# Nanobody variants against an Alteromonadales glutaredoxin domain-containing protein

The target is a glutaredoxin domain-containing protein from Alteromonadales.

Target sequence: MDNQNSWAHKIKEVISYGLIVTVGLAMGYGVKYGIEKYNEEPAFIQTNTQAHFENTNNKVVIYTTQWCPYCKKAKKFLTEKNIAFTERDIELGDKTIDDLFASINSPGVPKIVIGNVIINGFNTQLITKNLNDQTLL

Starting nanobody, numbered sequentially: QVQLVETGGGLVQPGGSLRLSCTASGFTSSNSFMYWVRQAPGKGLEWLSGIELANGATSYARSVKGRFTISRDNAKNTLYLQMNSLQPDDTAVYFCVKNRASYQYVSLKRYWGQGTQVTVSS

Predicted complex (target, then binder):
């Protein structure tokens, strides 16, 4: 009787520690996933983009930084398709560029403005679709 | 909370070599960029080299191409910078930097290490 109770108690303790560790790992992963999902930016936004085009004749505007590999890829993609674009480097300290980028209310680069759409990141499908929508391809 | 710790700095003679290490702790996105940047005394930040963690793609500033090699060890969450043919004007504080990436964009939030001093002097 005492041996059976002690053995069952040890099994319950092992199972309890295993459950605590498993729940702790699952909760840790769930919190990380939830923070990442909550902070995830939409792939694009549709908005009034008139201000982004007031200082350029080009139909595409791109917001970039110096250390951004995806910005380089986006510029290469546009150049290879013979699309003229205006590059705005947000690290130049230019107040006009800073105000325009802040108005997007979405951090991260590149931002690609085509028509009434602001695309988050180098997404060739979204870029191509919006270039076609503007009859630029 | 992501933390970056650089090690491997020190005093080296001209023409010498050093290997810097940067160990990342905390949650690490599989889709991230890591960089080495430096700041010489009285100078601005100079980007040196970067690596995309997902595919190992590397890039180098012209000033260090052929002398410096960036690499990673994913099992140890460690970034390396092998620095060869060091000269006095390589004297600087060297920083490890990390950006998160998503949807083929780079977050503006940068995680920085505290830096490690490299001094090249005879």
């Amino acid at each position: 009787m005492d041996n059976q109770n002690s053995w069952a108690h040890k099994i319950k303790e092992v199972i309890s520690y295993g459950l605590i560790v498993t729940v702790g790992l699952a909760m840790g992963y769930g919190v990380k996933y939830g923070i990442e999902k909550y902070n995830e930016e939409p792939a694009f936004i549709q908005t009034n983009t008139q201000a982004h085009f007031e200082n350029t004749n080009n139909k595409v505007v791109i917001y970039t930084t110096q250390w951004c590999p995806y910005c380089k890829k986006a510029k290469k993609f546009l150049t290879e398709k013979n699309i003229a674009f205006t590059e705005r480097d947000i690290e130049l300290g230019d107040k006009t560029i800073d105000d325009l980028f802040a108005s997007i209310n979405s951090p991260g680069v590149p931002k690609i403005v085509i028509g009434n759409v602001i695309i988050n990141g180098f997404n060739t499908q979204l870029i191509t679709k919006n270039l076609n929508d503007q009859t630029l391809l | 909370q992501v933390q970056l710790v650089e090690t491997g700095g020190g005093l080296v003679q001209p023409g010498g070599s050093l290997r810097l290490s940067c160990t990342a702790s905390g949650f690490t996105s599989s889709n991230s960029f890591m960089y080495w940047v430096r700041q010489a005394p009285g100078k601005g930040l100079e980007w040196l080299s970067g690596i995309e963690l997902a595919n190992g793609a590397t890039s180098y500033a012209r000033s260090v191409k052929g002398r410096f090699t960036i690499s990673r060890d994913n099992a140890k969450n460690t970034l390396y910078l092998q620095m060869n043919s060091l000269q006095p004007d390589d004297t600087a504080v060297y920083f490890c930097v990390k950006n998160r990436a998503s949807y083929q964009y780079v977050s503006l939030k940068r995680y920085w290490g505290q830096g490690t001093q490299v001094t090249v002097s005879s």

All structures and binding outcomes here are computed predictions, with no measurements behind them.

## CDR3 and the neighbouring loops

Following Y35F in CDR1 and V106P in CDR3, predicted binding is greatly reduced. In the starting design, Y35 hydrogen-bonds to the backbone of target W67, while V106 rests against target Y70 and forms a backbone hydrogen bond with target V109. The variant cannot be placed reliably. Phenylalanine lacks the hydroxyl and proline the backbone NH, so either mutation could be responsible.

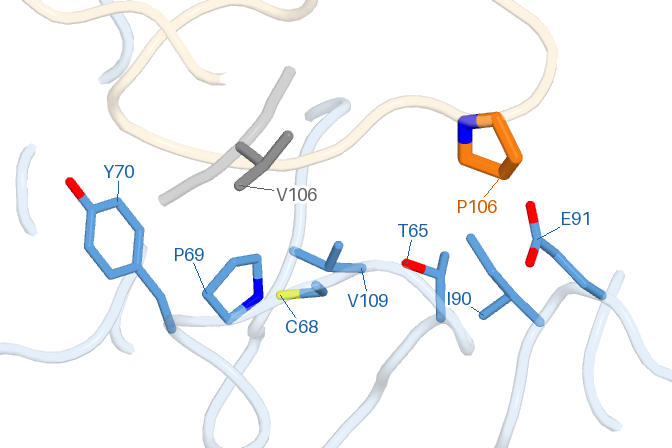
V106P, overlaid on the earlier pose, with the old side chain in gray, the new one in orange and target residues including C68, Y70 and V109 in blue. Dashes in these pictures mark polar contacts in a single prediction; the discussion ignores those that don't recur across predictions.

Q104G in CDR3 is predicted to bind more tightly than the starting design. Glutamine lies against target Y70 and F122; glycine gives up that packing but keeps the backbone hydrogen bond to F122. Binder Y105 also loses contact with target G108. The backbone bond may form more comfortably without a side chain to accommodate. This variant becomes the template, the best design so far, on which further mutations are made.

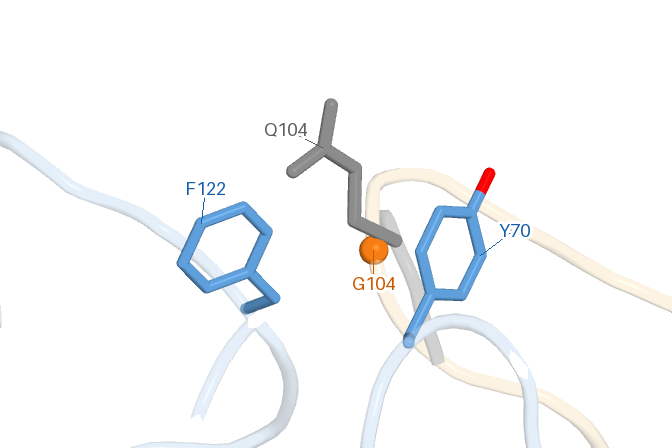
Q104G beside target Y70 and F122.

For R110T in CDR3, predicted binding is much lower. Arginine lies against target W67 and forms a salt bridge with target E91. Short, neutral threonine cannot supply that charge pair, which may explain why no dependable binding mode emerges.

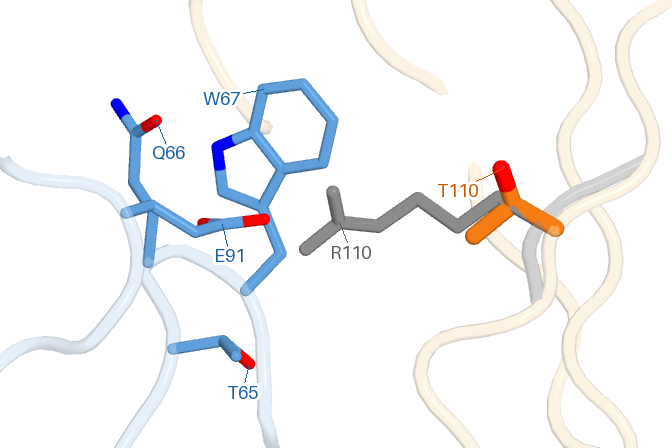
R110T, overlaid on the earlier pose, near target W67 and E91.

Following N55D in CDR2, modelled binding is reduced. Neither asparagine nor aspartate makes a lasting contact with the target, so the contacts do not explain the decline.

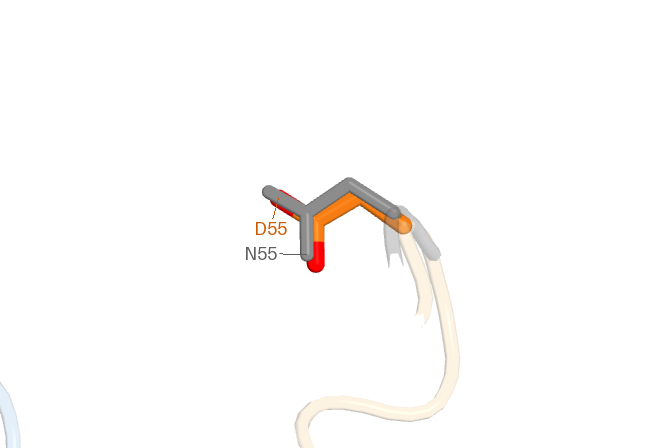
N55D, with no target residue close enough to be drawn.

## The surface around target W67 and Y70

The CDR3 pair V106Y and R110K is expected to bind far more loosely than the template. Valine sits against target C68 and Y70, and arginine engages target W67 and E91, whereas the variant has no reliable placement. Tyrosine may crowd the valine site, and lysine keeps the charge but lacks the flat guanidinium group that suits an aromatic neighbour.

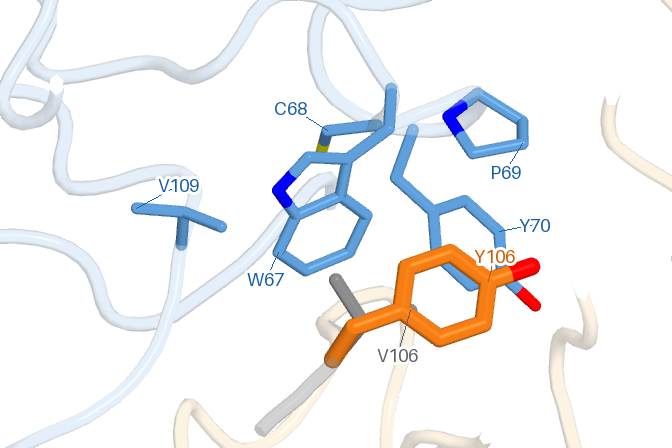
V106Y among target W67, C68, P69, Y70 and V109.

For F33Y in CDR1 together with V106Y, predicted binding is lower. Binder residue 33 stays against target P69 and trades contact with target Y70 for a hydrogen bond to the backbone of target W67. Binder Y106 keeps its backbone bond and spreads across target W67 through Y70, while binder Y105 gains target G108 and G121. The broader contact brings no net benefit, perhaps because the larger ring at 106 fits with strain.

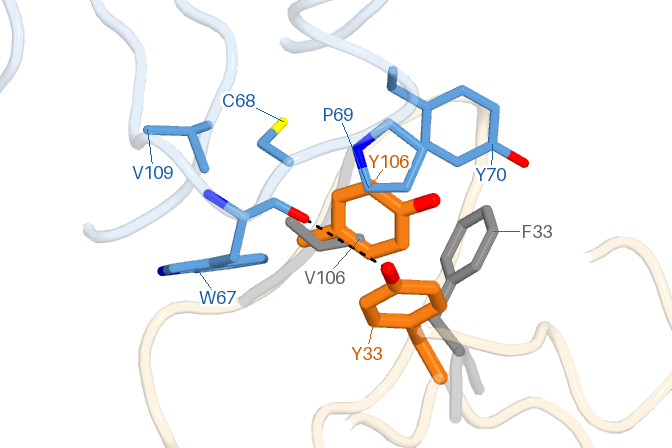
V106Y and F33Y with target W67, C68, P69, Y70 and V109.

Following F33Y with the CDR3 mutation N99A, predicted binding is greatly enhanced. Binder Y33 again bonds to the backbone of target W67 and lies against both W67 and P69, while residue 99 has no steady contact before or after. Elsewhere, binder E52 gains a salt bridge to target K73, W47 reaches target K72 and V106 reaches target W67, which loses its contacts with framework V37, L45 and W112. The added hydroxyl and the smaller alanine may let the interface settle differently, though their contributions are not separated. Both enter the template.

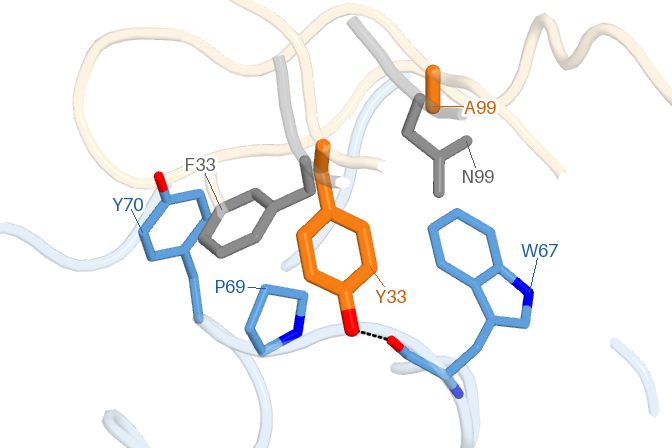
F33Y and N99A near target W67, P69 and Y70.

The combination of E52I in CDR2 and V106T is expected to bind far more loosely than the template. The variant cannot be positioned with confidence. Isoleucine cannot reproduce the glutamate's hydrogen bond to target Y70 or its salt bridge to target K73. Threonine brings a hydroxyl to where valine meets target W67, C68 and Y70, so either change could contribute.

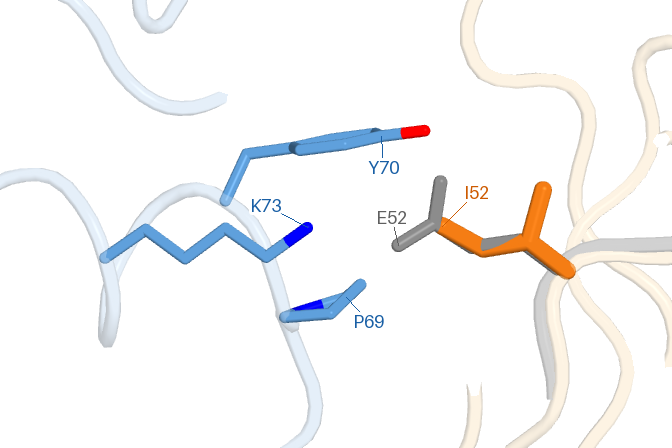
E52I, overlaid on the earlier pose, near target P69, Y70 and K73.

## CDR3 along target F122 and V109

For Y33F with G104I, predicted binding is much lower. Phenylalanine retains the ring contacts but loses the hydrogen bond to target W67. Isoleucine keeps the backbone bond to target F122 and adds packing against target G121 and F122. The salt bridge to target K73 disappears, as do the contacts of binder W47 with target K72 and binder R110 with target W67, suggesting a wider disturbance.

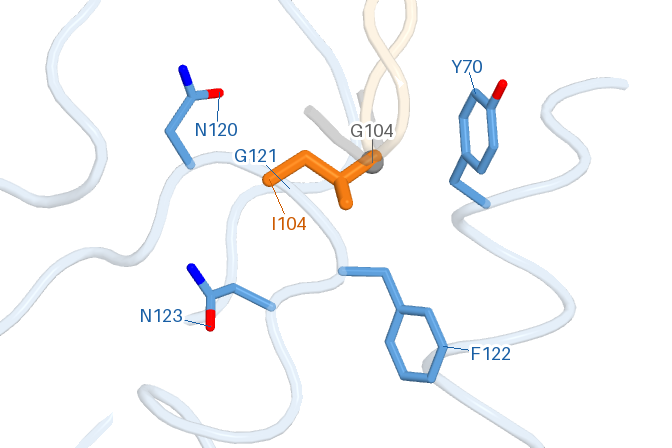
G104I beside target Y70, N120, G121 and F122.

Following G104W alone, modelled binding is greatly reduced. Tryptophan preserves the backbone bond and leans on target F122, but binder W47 loses target K72. Together with Q104G, this suggests that a side chain at 104 costs more than its packing returns, through either crowding or restricted backbone geometry.

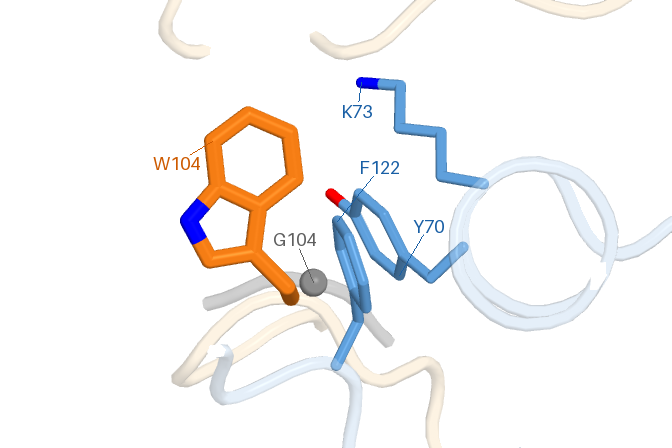
G104W with target Y70, K73 and F122.

Y33F paired with L108G in CDR3 is predicted to bind far more loosely than the template. Leucine occupies a hydrophobic patch formed by target W67, I90, F101, P107 and V109, and its backbone bonds to that of P107. No dependable complex emerges for the variant. Glycine would leave the patch empty and make the loop more flexible, although the missing hydroxyl at binder position 33 may also matter.

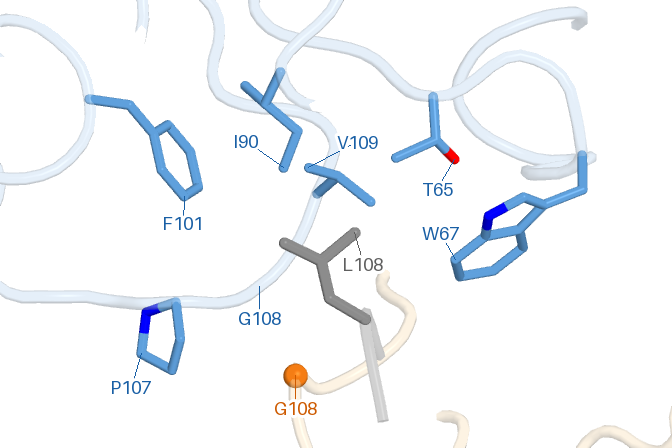
L108G among target W67, I90, F101, P107 and V109.

For Y103N with Y105R, both in CDR3, predicted binding is higher. Residue 103 remains peripheral, grazing target E40, N120 and G121 instead of F122, and residue 105 moves from target E41 to N120. Binder V106 gains target P69, while binder L108 loses its packing and backbone bond with target P107. Polar side chains may suit this edge, but the contacts offer no clear explanation. Both mutations join the template.

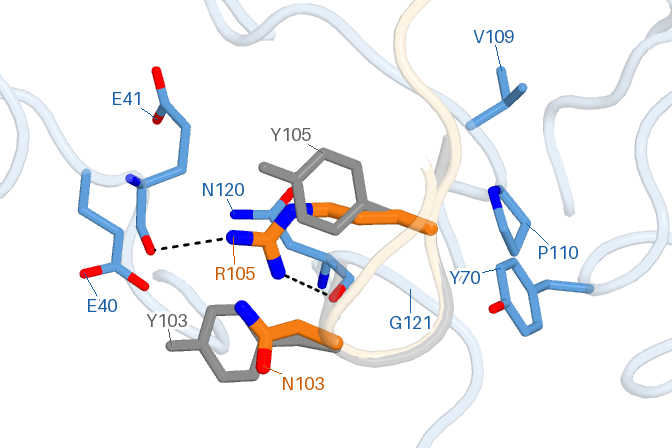
Y105R and Y103N near target E40, E41, N120 and G121.

Following E52R and G104R, predicted binding is greatly reduced. At 52, a hydrogen bond to target Y70 replaces the packing against target P69 and Y70 and the salt bridge to target K73. Binder R104 keeps the backbone bond and presses against target F122, but the nanobody shifts and its R105 leaves target N120. Bulk at 104 and repulsion from target K73 are both plausible causes.

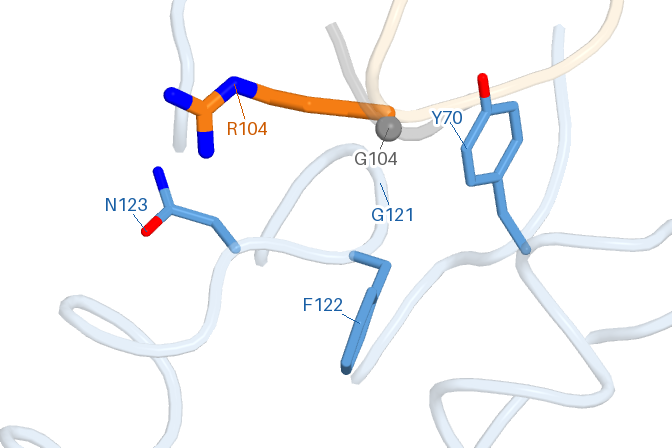
G104R beside target Y70, G121, F122 and N123.

## The rim and the salt bridges

N103H is predicted to be indistinguishable from the template in binding. Histidine, like asparagine, only brushes target E40, N120 and G121, consistent with a position that contributes little directly. The template keeps asparagine.

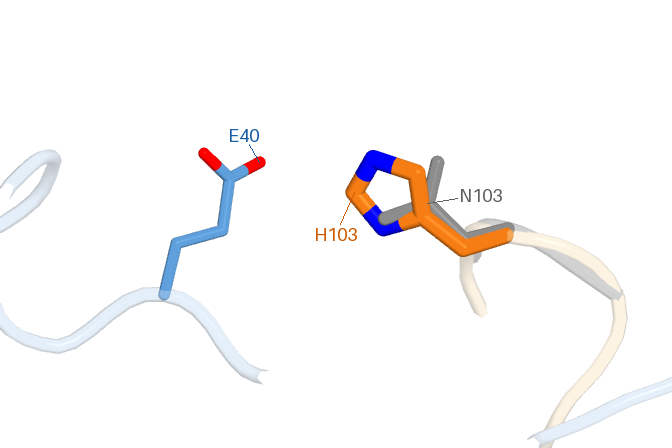
N103H near target E40.

For R105Y with S107Y in CDR3, predicted binding is steady. Where arginine meets only target N120, tyrosine also reaches target E41, G108, V109 and G121, and hydrogen-bonds to target S106, K111 and the G108 backbone. Residue 107 goes from grazing target W67 to lying against target E41 and P107, and binder L108 regains P107. The cost of burying polar groups may offset these additions, and neither mutation is kept.

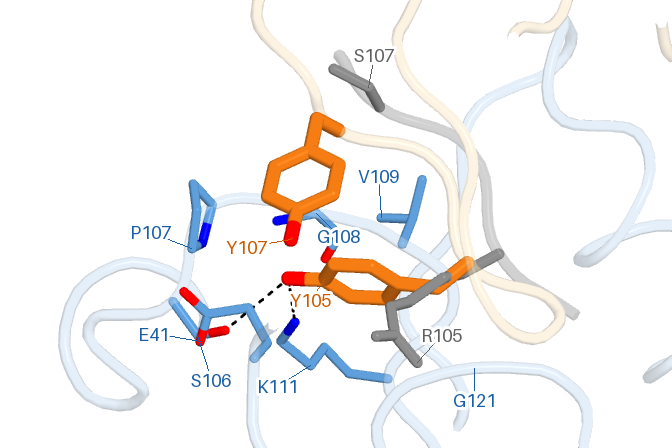
R105Y and S107Y with target E41, S106, P107, G108 and K111.

Following R110I, modelled binding is greatly reduced. Isoleucine still contacts target W67 but cannot pair with target E91. Alongside R110T, this points to the salt bridge as an important contribution that hydrophobic contact does not replace.

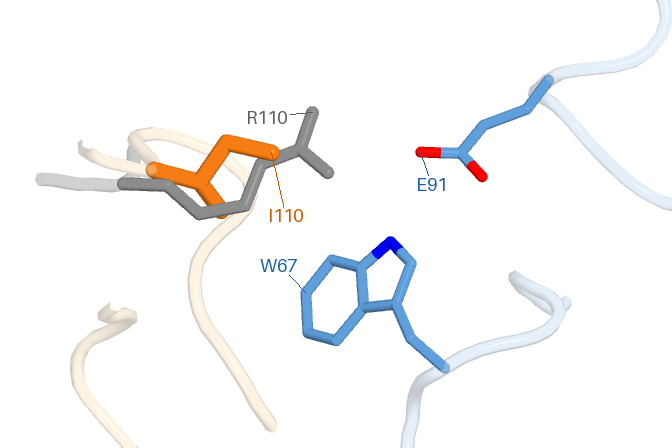
R110I beside target W67 and E91.

E52L with S107I is expected to bind about as tightly as the template. Leucine preserves the packing against target P69 and Y70 without the salt bridge to target K73. Isoleucine only skims target W67, P107 and G108, while binder L108 recovers its contacts with P107. The K73 salt bridge therefore appears dispensable, unless the other changes compensate for it. The template is unchanged.

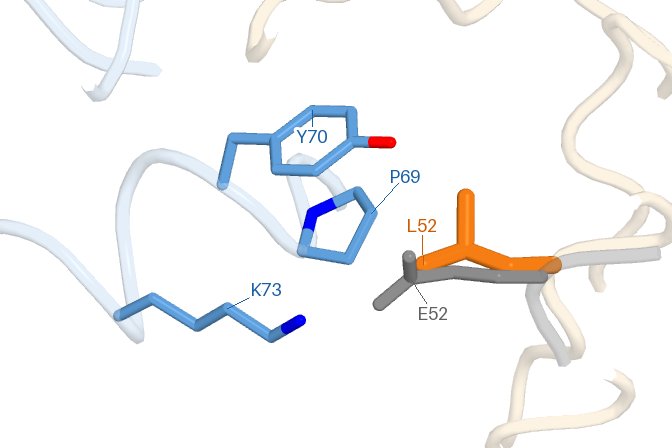
E52L near target P69, Y70 and K73.

## The whole interface

The best design overall carries F33Y, N99A, Y103N, Q104G and Y105R. It is predicted to bind far better than the starting nanobody, and its interface is modelled with confidence.

Final sequence: QVQLVETGGGLVQPGGSLRLSCTASGFTSSNSYMYWVRQAPGKGLEWLSGIELANGATSYARSVKGRFTISRDNAKNTLYLQMNSLQPDDTAVYFCVKARASNGRVSLKRYWGQGTQVTVSS

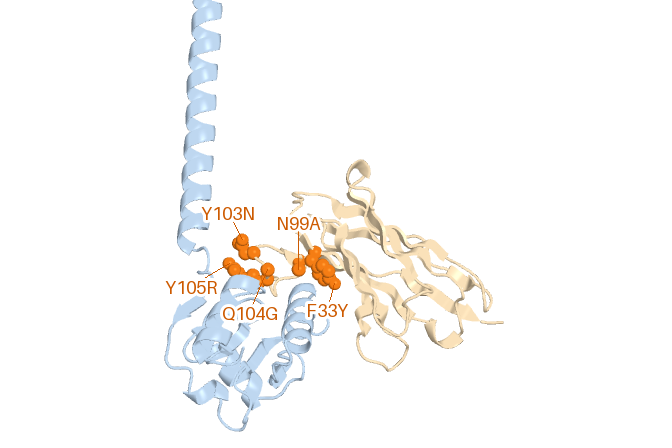
The final complex, with the target in pale blue, the nanobody in pale orange and side chains that differ from the start as orange spheres.

The predictions favor a binder that surrounds target W67 and anchors CDR3 through backbone hydrogen bonds to target V109 and F122. The clearest preferences, supported by single mutations, are glycine at binder position 104 and arginine at 110, where it pairs with target E91.

Paired mutations give less direct support for a compact, nonpolar valine at 106 against target W67 through Y70, and for leucine at 108 in the patch around target I90 and F101. They also favor tyrosine at 33, bonded to the target W67 backbone, in combination with alanine at 99. Binder positions 103, 105 and 107 allow more variety, and 52 appears to accept glutamate or leucine against target P69 and Y70.

The predictions disfavor bulk at 104, neutral replacements at 110 and aspartate at 55. Every variant that replaces binder Y35, V106 or L108 also fares worse, though always with a second mutation present. Extra contacts alone do not reliably improve predicted binding to this target.